Binding the NUMOD4 domain-containing protein from an unclassified Staphylococcus poses a problem of mixed chemistry. The site spans helices, strands and loops, with aliphatic and aromatic side chains lying among lysines and glutamates. A binder has to cover the nonpolar surface while finding partners for the polar groups it takes out of water.

Target sequence: MSYEEIWKDIEGYEGIYQVSNKGKVKSLKRIILKSDGKKQLIHERVLQPQDSGHGYYRVNLYKDKKEKSISVHSLVLETFTNKRVKGRVINHIDGDKSNNKLINLEWCTPKENTRHGYENGLMKKGEKHSQAKLKDVQILDIRRIYSEGESSQRYLARKFNVTQATIWRIVNNKSRYDSEVNV

Starting design, a 94-residue minibinder: SKPFSLEELFAIYMNDYNEDKVEKRLGVPVEEIELAIAKNEPEEIKKAKKEIEEIVEAAKGRGFRRFARMALRAGLADEEEIKKLEEKVKDFLN

Here is the predicted structure of the unmutated complex.
């Protein structure tokens, strides 16, 4: 079983940077001519995206002595689809803005994106509920999310602020949580 | 560079989608699964391969629908092109 990472040139940065279907951005190996006339070898390097403080991960791309900050999710989706869609935003399907794999990205309207963010607001409310038992609706959500195959038990444990053992019991319909949900 | 065809992009998407589903369901990275296979533990390998096949098979329909939604929203394809893709990959989706 081998799942190969696919790299594609970023438009306008051909030969300089590529982006992958797994949400990585790399600077390509190349030779440049410095201002003093000397050559410099640039080694291939995967960039470390930075959280902009606005919740999205960005990279700085350099070309022709200019630097441009670009969102990783935009690079991934636009490069692989060769499309730019005005009036729409890019949504992270699992709610994790650091997960910029192609399979985790979709176009949506600003209204759809706001509603999705509210539905994922369980992480914020989960912090406020860290001292309380899971509600029945949360148990149903955990089962639904896990059955969809989008999230691991470990991720769900962190999202809902419970142990992984608790998630395991919920997704395997163990008696305690079965009794609470069957109503 | 040359744009991916709809079929090429679908293949890339599904390979990554299947890997993600396997890792999420099994709770281990694919590289750990590959390491277990390399250790040549026959009965565990057989069970793991069967479970992986079941996960991938169960995920095919959802993977196609997710790809189709993304492709339609991105303007990469229209509904007729998606139907043609579905027919071309029907045996794969089974």
């Amino acid at each position: 079983m081998s799942y190969e990472e696919i790299w594609k040139d970023i438009e306008g940065y051909e030969g300089i940077y590529q982006v992958s279907n797994k949400g990585k951005v790399k600077s390509l190996k190349r030779i440049i001519l410095k201002s003093d006339g000397k050559k410099q070898l640039i080694h291939e390097r995967v960039l470390q995206p930075q959280d902009s403080g606005h919740g999205y991960y960005r990279v700085n791309l350099y070309k022709d002595k200019k630097e441009k900050s670009i969102s990783v999710h935009s690079l991934v989706l636009e490069t692989f689809t060769n499309k730019r869609v005005k009036g729409r935003v890019i949504n992270h399907i699992d709610g994790d803005k650091s997960n910029n794999k192609l399979i985790n990205l979709e176009w949506c309207t600003p209204k759809e994106n706001t509603r999705h963010g509210y539905e994922n607001g369980l992480m914020k409310k989960g912090e406020k509920h860290s001292q309380a038992k899971l509600k029945d609706v949360q148990i149903l959500d955990i089962r639904r999310i896990y059955s969809e195959g989008e999230s691991s038990q470990r991720y769900l444990a962190r999202k809902f602020n419970v142990t992984q053992a608790t998630i395991w019991r919920i997704v395997n319909n163990k008696s305690r949580y079965d009794s609470e949900v069957n109503v | 560079s040359k744009p991916f065809s709809l079929e090429e992009l679908f293949a890339i998407y599904m390979n990554d989608y299947n890997e993600d589903k396997v890792e999420k369901r099994l709770g281990v990275p694919v590289e750990e699964i590959e390491l277990a296979i390399a250790k040549n533990e026959p009965e565990e390998i057989k069970k793991a391969k069967k479970e992986i096949e079941e996960i991938v098979e169960a995920a095919k329909g959802r993977g196609f629908r997710r790809f189709a939604r993304m492709a339609l929203r991105a303007g990469l394809a229209d509904e007729e092109e998606i139907k043609k893709l579905e027919e071309k990959v029907k045996d794969f989706l089974n």

All structures and effects described here come from calculation, with none measured by experiment. Each round makes substitutions in the parent, the best binder so far.

## Round 1: Position 18

What does Asn18Leu do in the binder's first helix, where the asparagine rests against target Tyr3? Predicted binding is stronger, and Leu18 is carried forward. The leucine only grazes target Met1, while binder Lys24 and Arg25 lose contacts with target Ser152 and Tyr146. A nonpolar side chain may suit this neighborhood, but the contacts do not explain the gain.

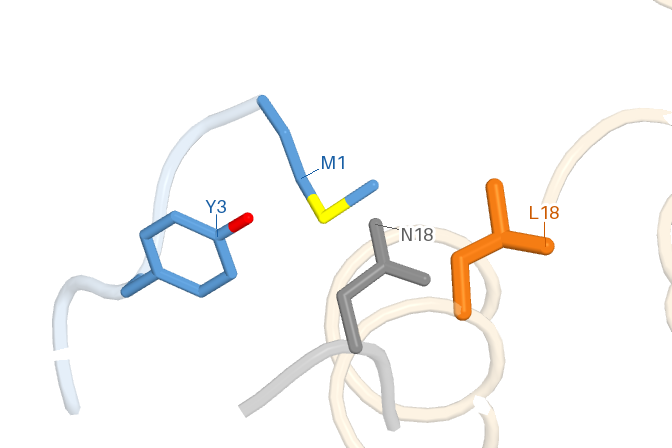
Asn18Leu near target Met1 and Tyr3, with the old side chain gray, the new one orange and target residues blue. The close-ups each come from a single predicted structure, whose polar contacts are dashed; the text goes by what most predictions agree on, which may be fewer bonds.

## Round 2: Position 4

Binder Phe4, in the opening loop, lies against target Lys8 and Phe80, so what follows from Phe4Tyr? Predicted binding is essentially unchanged, and the parent stays. Tyrosine keeps both contacts, and binder Asn15 now meets target Ser2. The ring probably does the work, with the hydroxyl adding little.

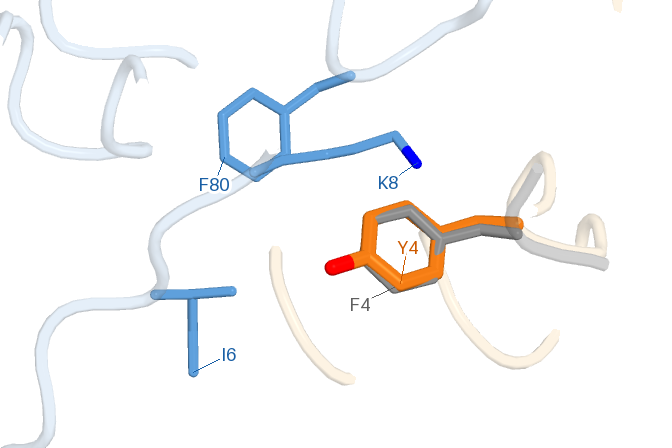
Phe4Tyr with target Ile6, Lys8 and Phe80.

## Round 3: Positions 66 and 76

How does Arg66Phe/Leu76Asn fare? Binder Arg66, in the third helix, touches target Ile93 and hydrogen-bonds to the Ile103 backbone; Leu76, in the following loop, contacts target Thr81 and Lys83.

The pair is strongly disfavored by the calculation. Phe66 touches both isoleucines but loses the hydrogen bond, while Asn76 keeps its neighbors and bonds to the Thr81 backbone. Losing arginine's polar reach or leucine's nonpolar surface could be responsible.

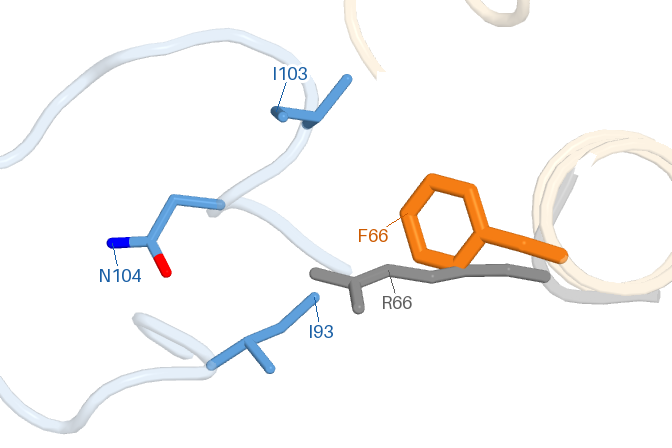
Arg66Phe with target Ile93, Ile103 and Asn104.

## Round 4: Position 2

In the binder's opening loop, the Lys2 backbone hydrogen-bonds to target Lys8; what happens with Lys2Phe? The variant is a much poorer predicted binder, with no reliable placement on the target. Phenylalanine has the same backbone groups, so the old contact does not explain this, though an exposed ring might unsettle the loop.

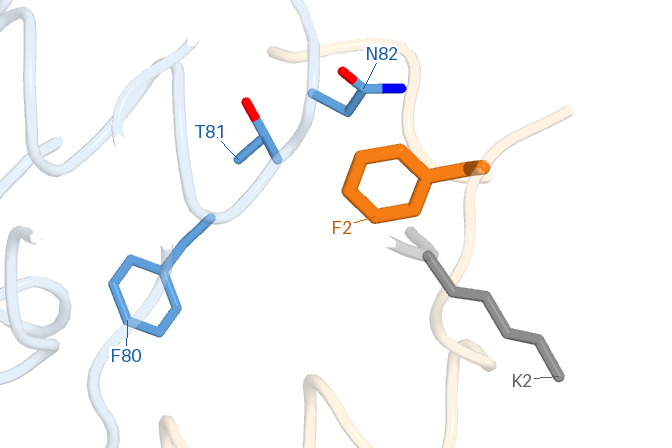
Lys2Phe, overlaid on the earlier pose, near target Phe80, Thr81 and Asn82.

## Round 5: Positions 15 and 72

Binder Asn15, in the first helix, brushes target Met1 and Ser2, and Leu72, in the third, has no consistent target contact. What is the effect of Asn15Asp/Leu72Met? Predicted binding is far weaker, and the calculation cannot settle on a complex. The added charge or altered packing within the binder may be at fault; such faint contacts leave the cause open.

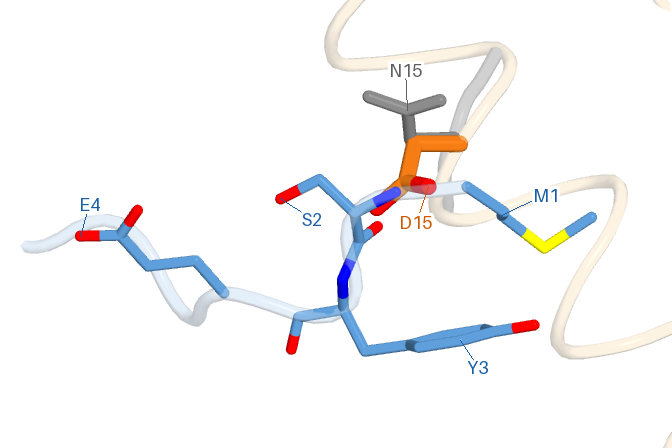
Asn15Asp, superimposed on the earlier pose, with target Met1, Ser2, Tyr3 and Glu4.

## Round 6: Positions 4 and 76

What comes of Phe4Glu/Leu76Met, which replaces the binder's ring against target Lys8 and Phe80 and its leucine against target Thr81 and Lys83? The predicted effect is strongly negative, and no dependable pose emerges. A carboxylate is plausibly a poor partner for Phe80, even with a lysine nearby, although Met76 may contribute.

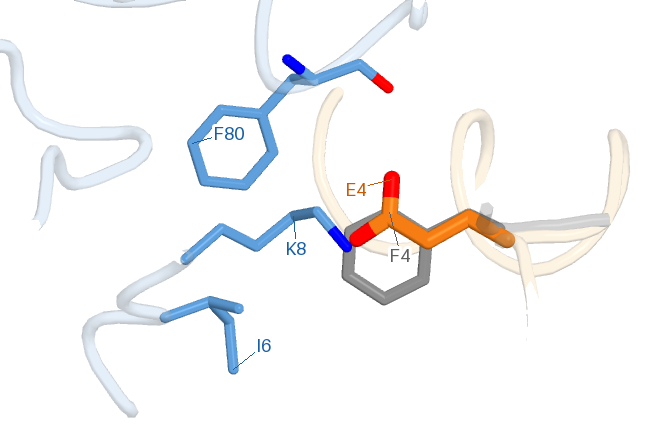
Phe4Glu, overlaid on the earlier pose, with target Ile6, Lys8 and Phe80.

## Round 7: Positions 4 and 16

How does the binder respond to Phe4Met/Asp16Trp? Besides the ring on target Lys8 and Phe80, this replaces a first-helix aspartate that hydrogen-bonds to target Asn21 and forms a salt bridge with Lys22.

The combination is predicted to weaken binding greatly, leaving the binder's position uncertain. Methionine lacks a flat aromatic face, and tryptophan brings bulk to a polar spot, so either could be the cause.

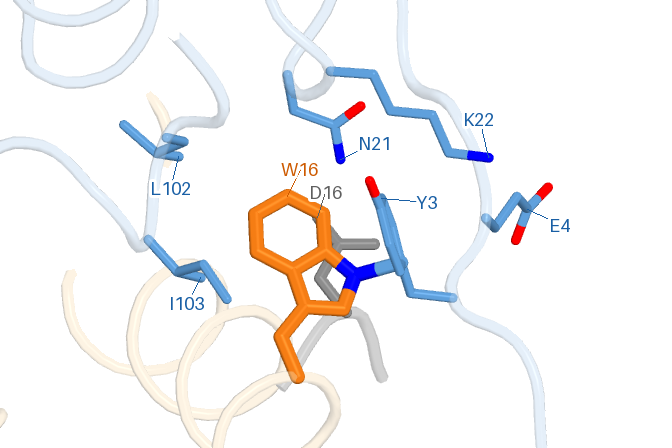
Asp16Trp among target Tyr3, Asn21, Lys22, Leu102 and Ile103.

## Round 8: Position 90

Binder Lys90 sits in the fourth helix without a stable target contact, so what does Lys90Ser do? It is favored by the calculation and joins the parent. The serine also stays off the target. Elsewhere, binder Asn15 meets target Tyr3, binder Val30 moves from Tyr3 to Ser2, and binder Glu34 bonds to the backbone of target Met1. The benefit is presumably indirect.

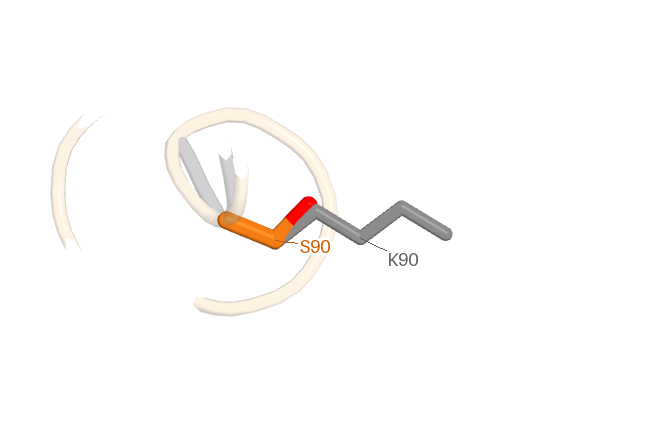
Lys90Ser, with the old binder overlaid on the new pose and no target residue close enough to show.

## Round 9: Position 17

What about Tyr17Arg, at a first-helix residue that only skims target Ile103? Predicted binding becomes much weaker, and no convincing complex is found. So light a contact hardly explains this. The ring may support the binder's own fold, or a positive charge may be unwelcome here.

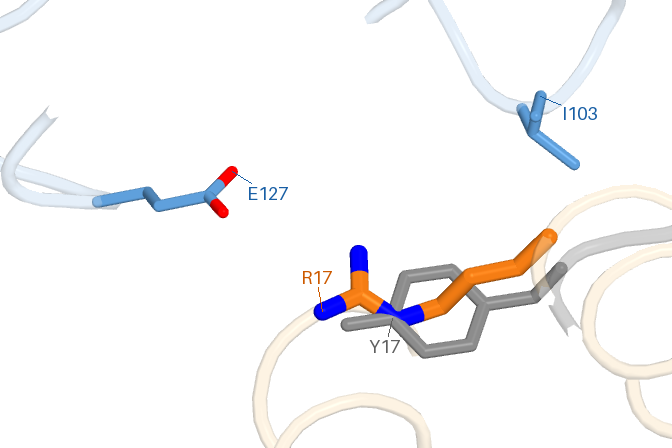
Tyr17Arg with target Ile103 and Glu127.

## Round 10: Position 34

Binder Glu34, in the second helix, touches target Met1 and Ser2 and hydrogen-bonds to their backbone. How does Glu34Thr compare? The predicted effect is neutral, so the parent stands. The pose shifts, the shorter threonine makes no lasting target contact, and binder Val30 leaves Ser2. These bonds to the target's chain end appear dispensable.

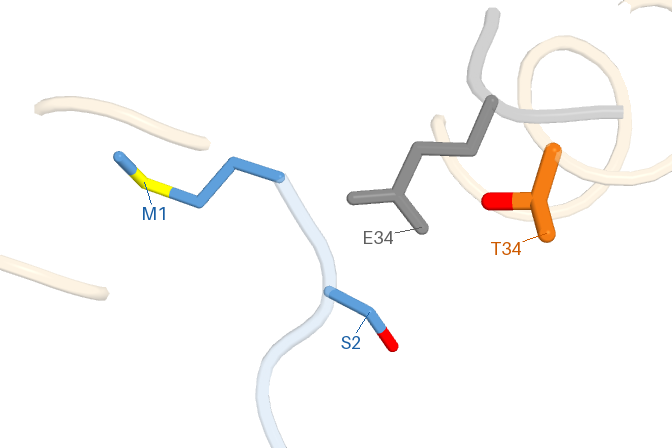
Glu34Thr with target Met1 and Ser2.

## Round 11: Position 34 again

And Glu34Tyr, which puts a ring in place of the same glutamate at target Met1 and Ser2? This variant is a poorer predicted binder. Tyrosine finds no regular partner on the target, and binder Val30 again leaves Ser2. Threonine lost the same contacts without penalty, so the ring's bulk or exposure is a likelier cause.

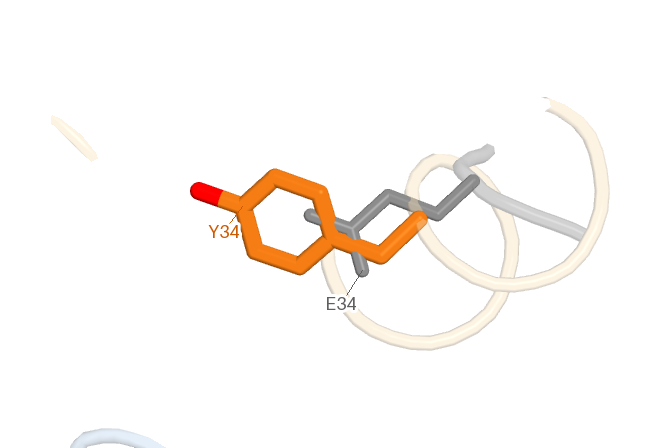
Glu34Tyr, with the old binder superimposed on the new pose and no target residue within drawing range.

## Round 12: Position 13

What does Tyr13Leu do in the first helix, where tyrosine lies against target Leu102 and Ile103 and hydrogen-bonds to the Ile103 backbone? It is predicted to weaken binding sharply, and the binder has no well-defined pose. Leucine is nonpolar too, but probably cannot replace both the ring's broad surface and its hydroxyl.

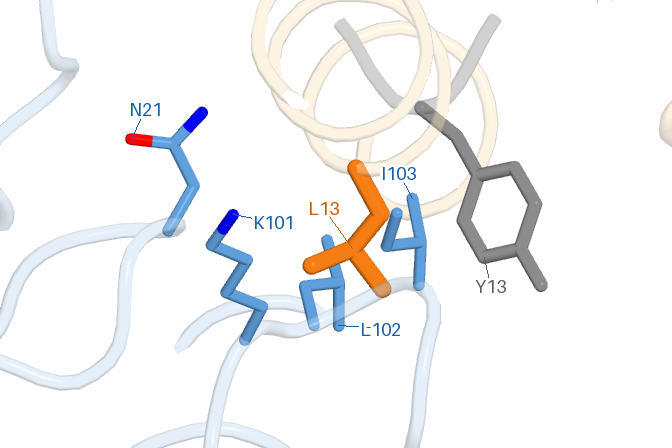
Tyr13Leu, overlaid on the earlier pose, with target Asn21, Lys101, Leu102 and Ile103.

## Round 13: Positions 16 and 36

In the current parent, Asp16 hydrogen-bonds to target Asn21, while Ala36, in the second helix, has no persistent target contact. How does Asp16Gln/Ala36Glu fare?

The result is a better predicted binder, and both substitutions are kept. Gln16 bonds to the Asn21 backbone and rests against Asn21 and Ile103. Glu36 stays off the target, and binder Val30 and Glu34 let go of target Ser2. Glutamine's longer, neutral side chain may suit this partly nonpolar spot, but its share of the gain cannot be separated from that of Glu36.

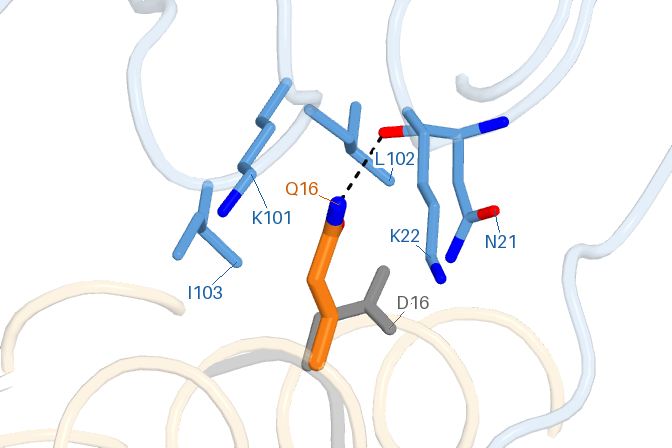
Asp16Gln among target Asn21, Lys22, Lys101, Leu102 and Ile103.

## Round 14: Positions 12 and 74

What follows from Ile12Leu/Ala74Leu? Binder Ile12, in the first helix, contacts target Ile6 and Asn21; Ala74, in the third, sits against target Trp107.

The predicted effect is negative. Both leucines keep the old contacts, with Leu12 also reaching target Phe80 and Leu74 reaching Thr81. However, binder Leu9 loses Thr81, and binder Met70 loses both Leu77 and Thr81. The new side chains may displace neighbors that already fitted well.

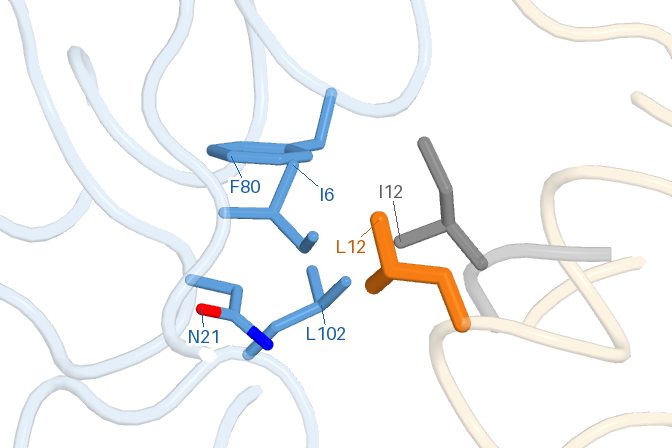
Ile12Leu with target Ile6, Asn21, Phe80 and Leu102.

## Round 15: Positions 34 and 76

Binder Glu34 now has no firm target contact, and Leu76 still touches target Thr81 and Lys83. What does Glu34Asp/Leu76Phe change? Predicted binding stays about level, and the parent is retained. Asp34 remains off the target, and Phe76 keeps only Thr81. Binder Ala74 gains Thr81 as Leu9 and Met70 lose it, suggesting an even trade.

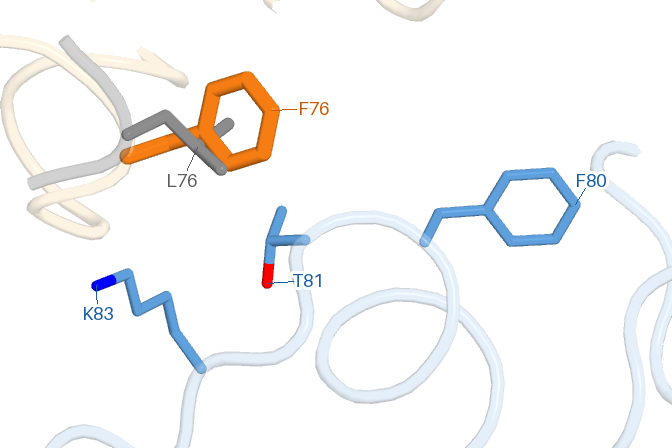
Leu76Phe with target Phe80, Thr81 and Lys83.

## Round 16: Position 56

How does Val56Phe affect a third-helix position that just grazes target Met1? The calculation shows no real preference, so valine stays. The ring makes no sustained target contact, probably because this position is peripheral.

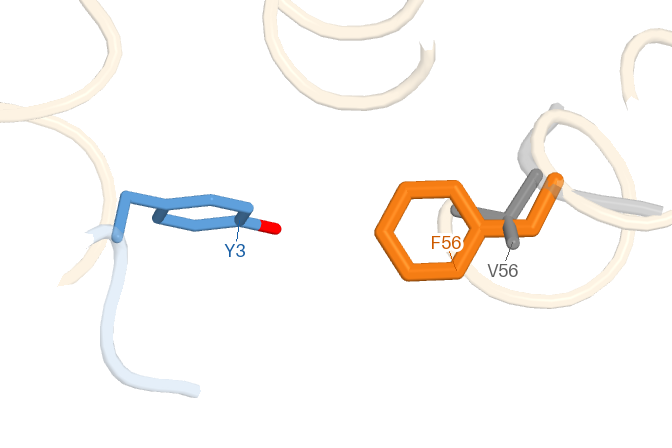
Val56Phe near target Tyr3, with the old binder overlaid on the new pose.

## Round 17: Position 18 again

Binder Leu18 makes only glancing contact with target Met1, so what comes of Leu18Phe? Predicted binding is much the same, and leucine is kept. The ring settles against Met1, binder Ser1 reaches target Asp9, and binder Gln16 and Tyr17 add contacts with target Ile103. Either nonpolar side chain seems to serve, and extra contacts need not bring a predicted gain.

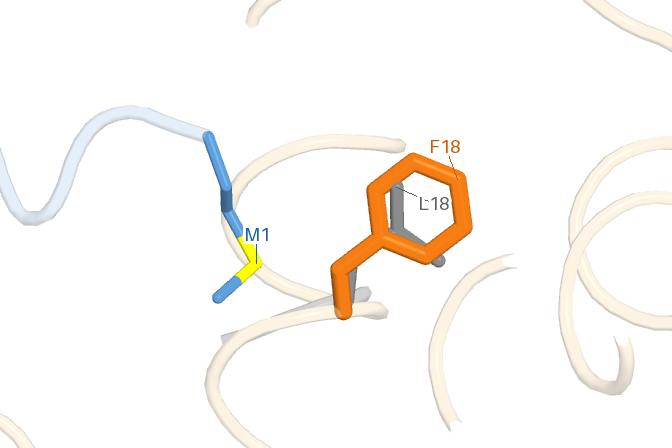
Leu18Phe beside target Met1, with the old binder superimposed on the new pose.

## Round 18: Position 5

What does Ser5Thr do at an opening-loop residue with no consistent target contact? The predicted effect is negligible, and the parent is unchanged. Threonine does not engage the target either, so its extra methyl group likely has little to act on.

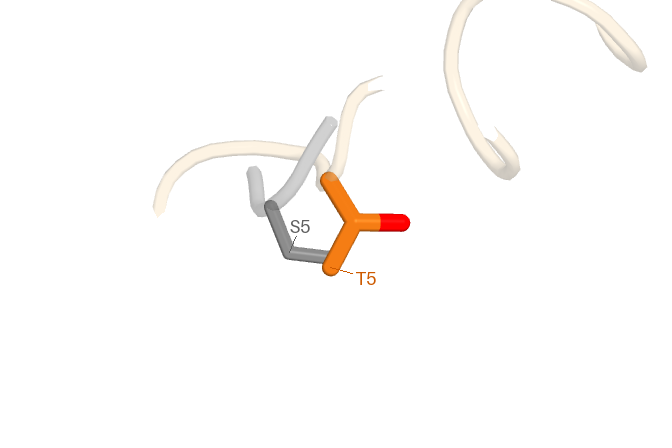
Ser5Thr, with no target residue near enough to be drawn.

## What the target wants

The best design is the parent from round 13, carrying Asp16Gln/Asn18Leu/Ala36Glu/Lys90Ser. It is a far better predicted binder than the starting design, and its interface is modelled with confidence.

Final sequence: SKPFSLEELFAIYMNQYLEDKVEKRLGVPVEEIELEIAKNEPEEIKKAKKEIEEIVEAAKGRGFRRFARMALRAGLADEEEIKKLEEKVSDFLN

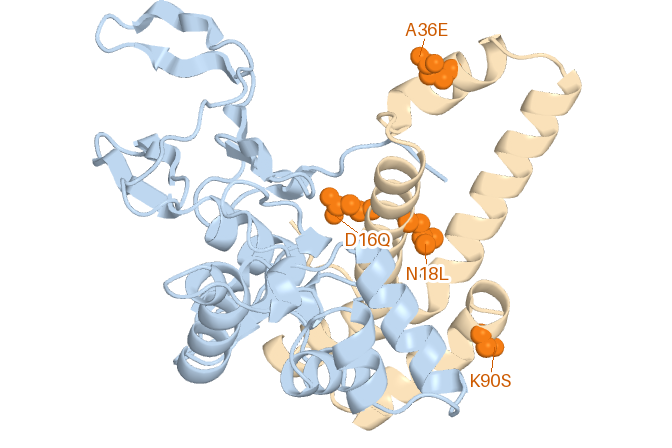
The final complex, with the target pale blue, the binder pale orange and side chains that differ from the start as orange spheres.

The predictions favor an aromatic ring at binder position 4, against target Lys8 and Phe80, and tyrosine at 13, against target Leu102 and Ile103. Binder Leu9, Ile12, Met70, Ala74 and Leu76 complete the nonpolar contact, covering target Ile6, Leu77, Phe80, Thr81 and Trp107. Leucine or phenylalanine suits binder position 18. Ser90 is favored away from the interface, and Gln16, against target Asn21 and Ile103, is favored in combination with Glu36.

Charged groups supply much of the rest. Binder Arg66 bonds to the target Ile103 backbone. Binder Arg69 and Arg73 pair with target Glu106, and Arg73 also with Glu112, while binder Asp20 and Glu23 pair with target Lys101. These salt bridges appear in the model but were never varied.

The calculations argue against Lys2Phe, Tyr13Leu, Tyr17Arg and Glu34Tyr. They also disfavor Arg66Phe/Leu76Asn, Asn15Asp/Leu72Met, Ile12Leu/Ala74Leu and both pairs that remove the ring at position 4, though no single substitution in these can be blamed. Overall, they favor preserving the existing aromatic and polar contacts over adding bulk, and treating even lightly touching residues with care.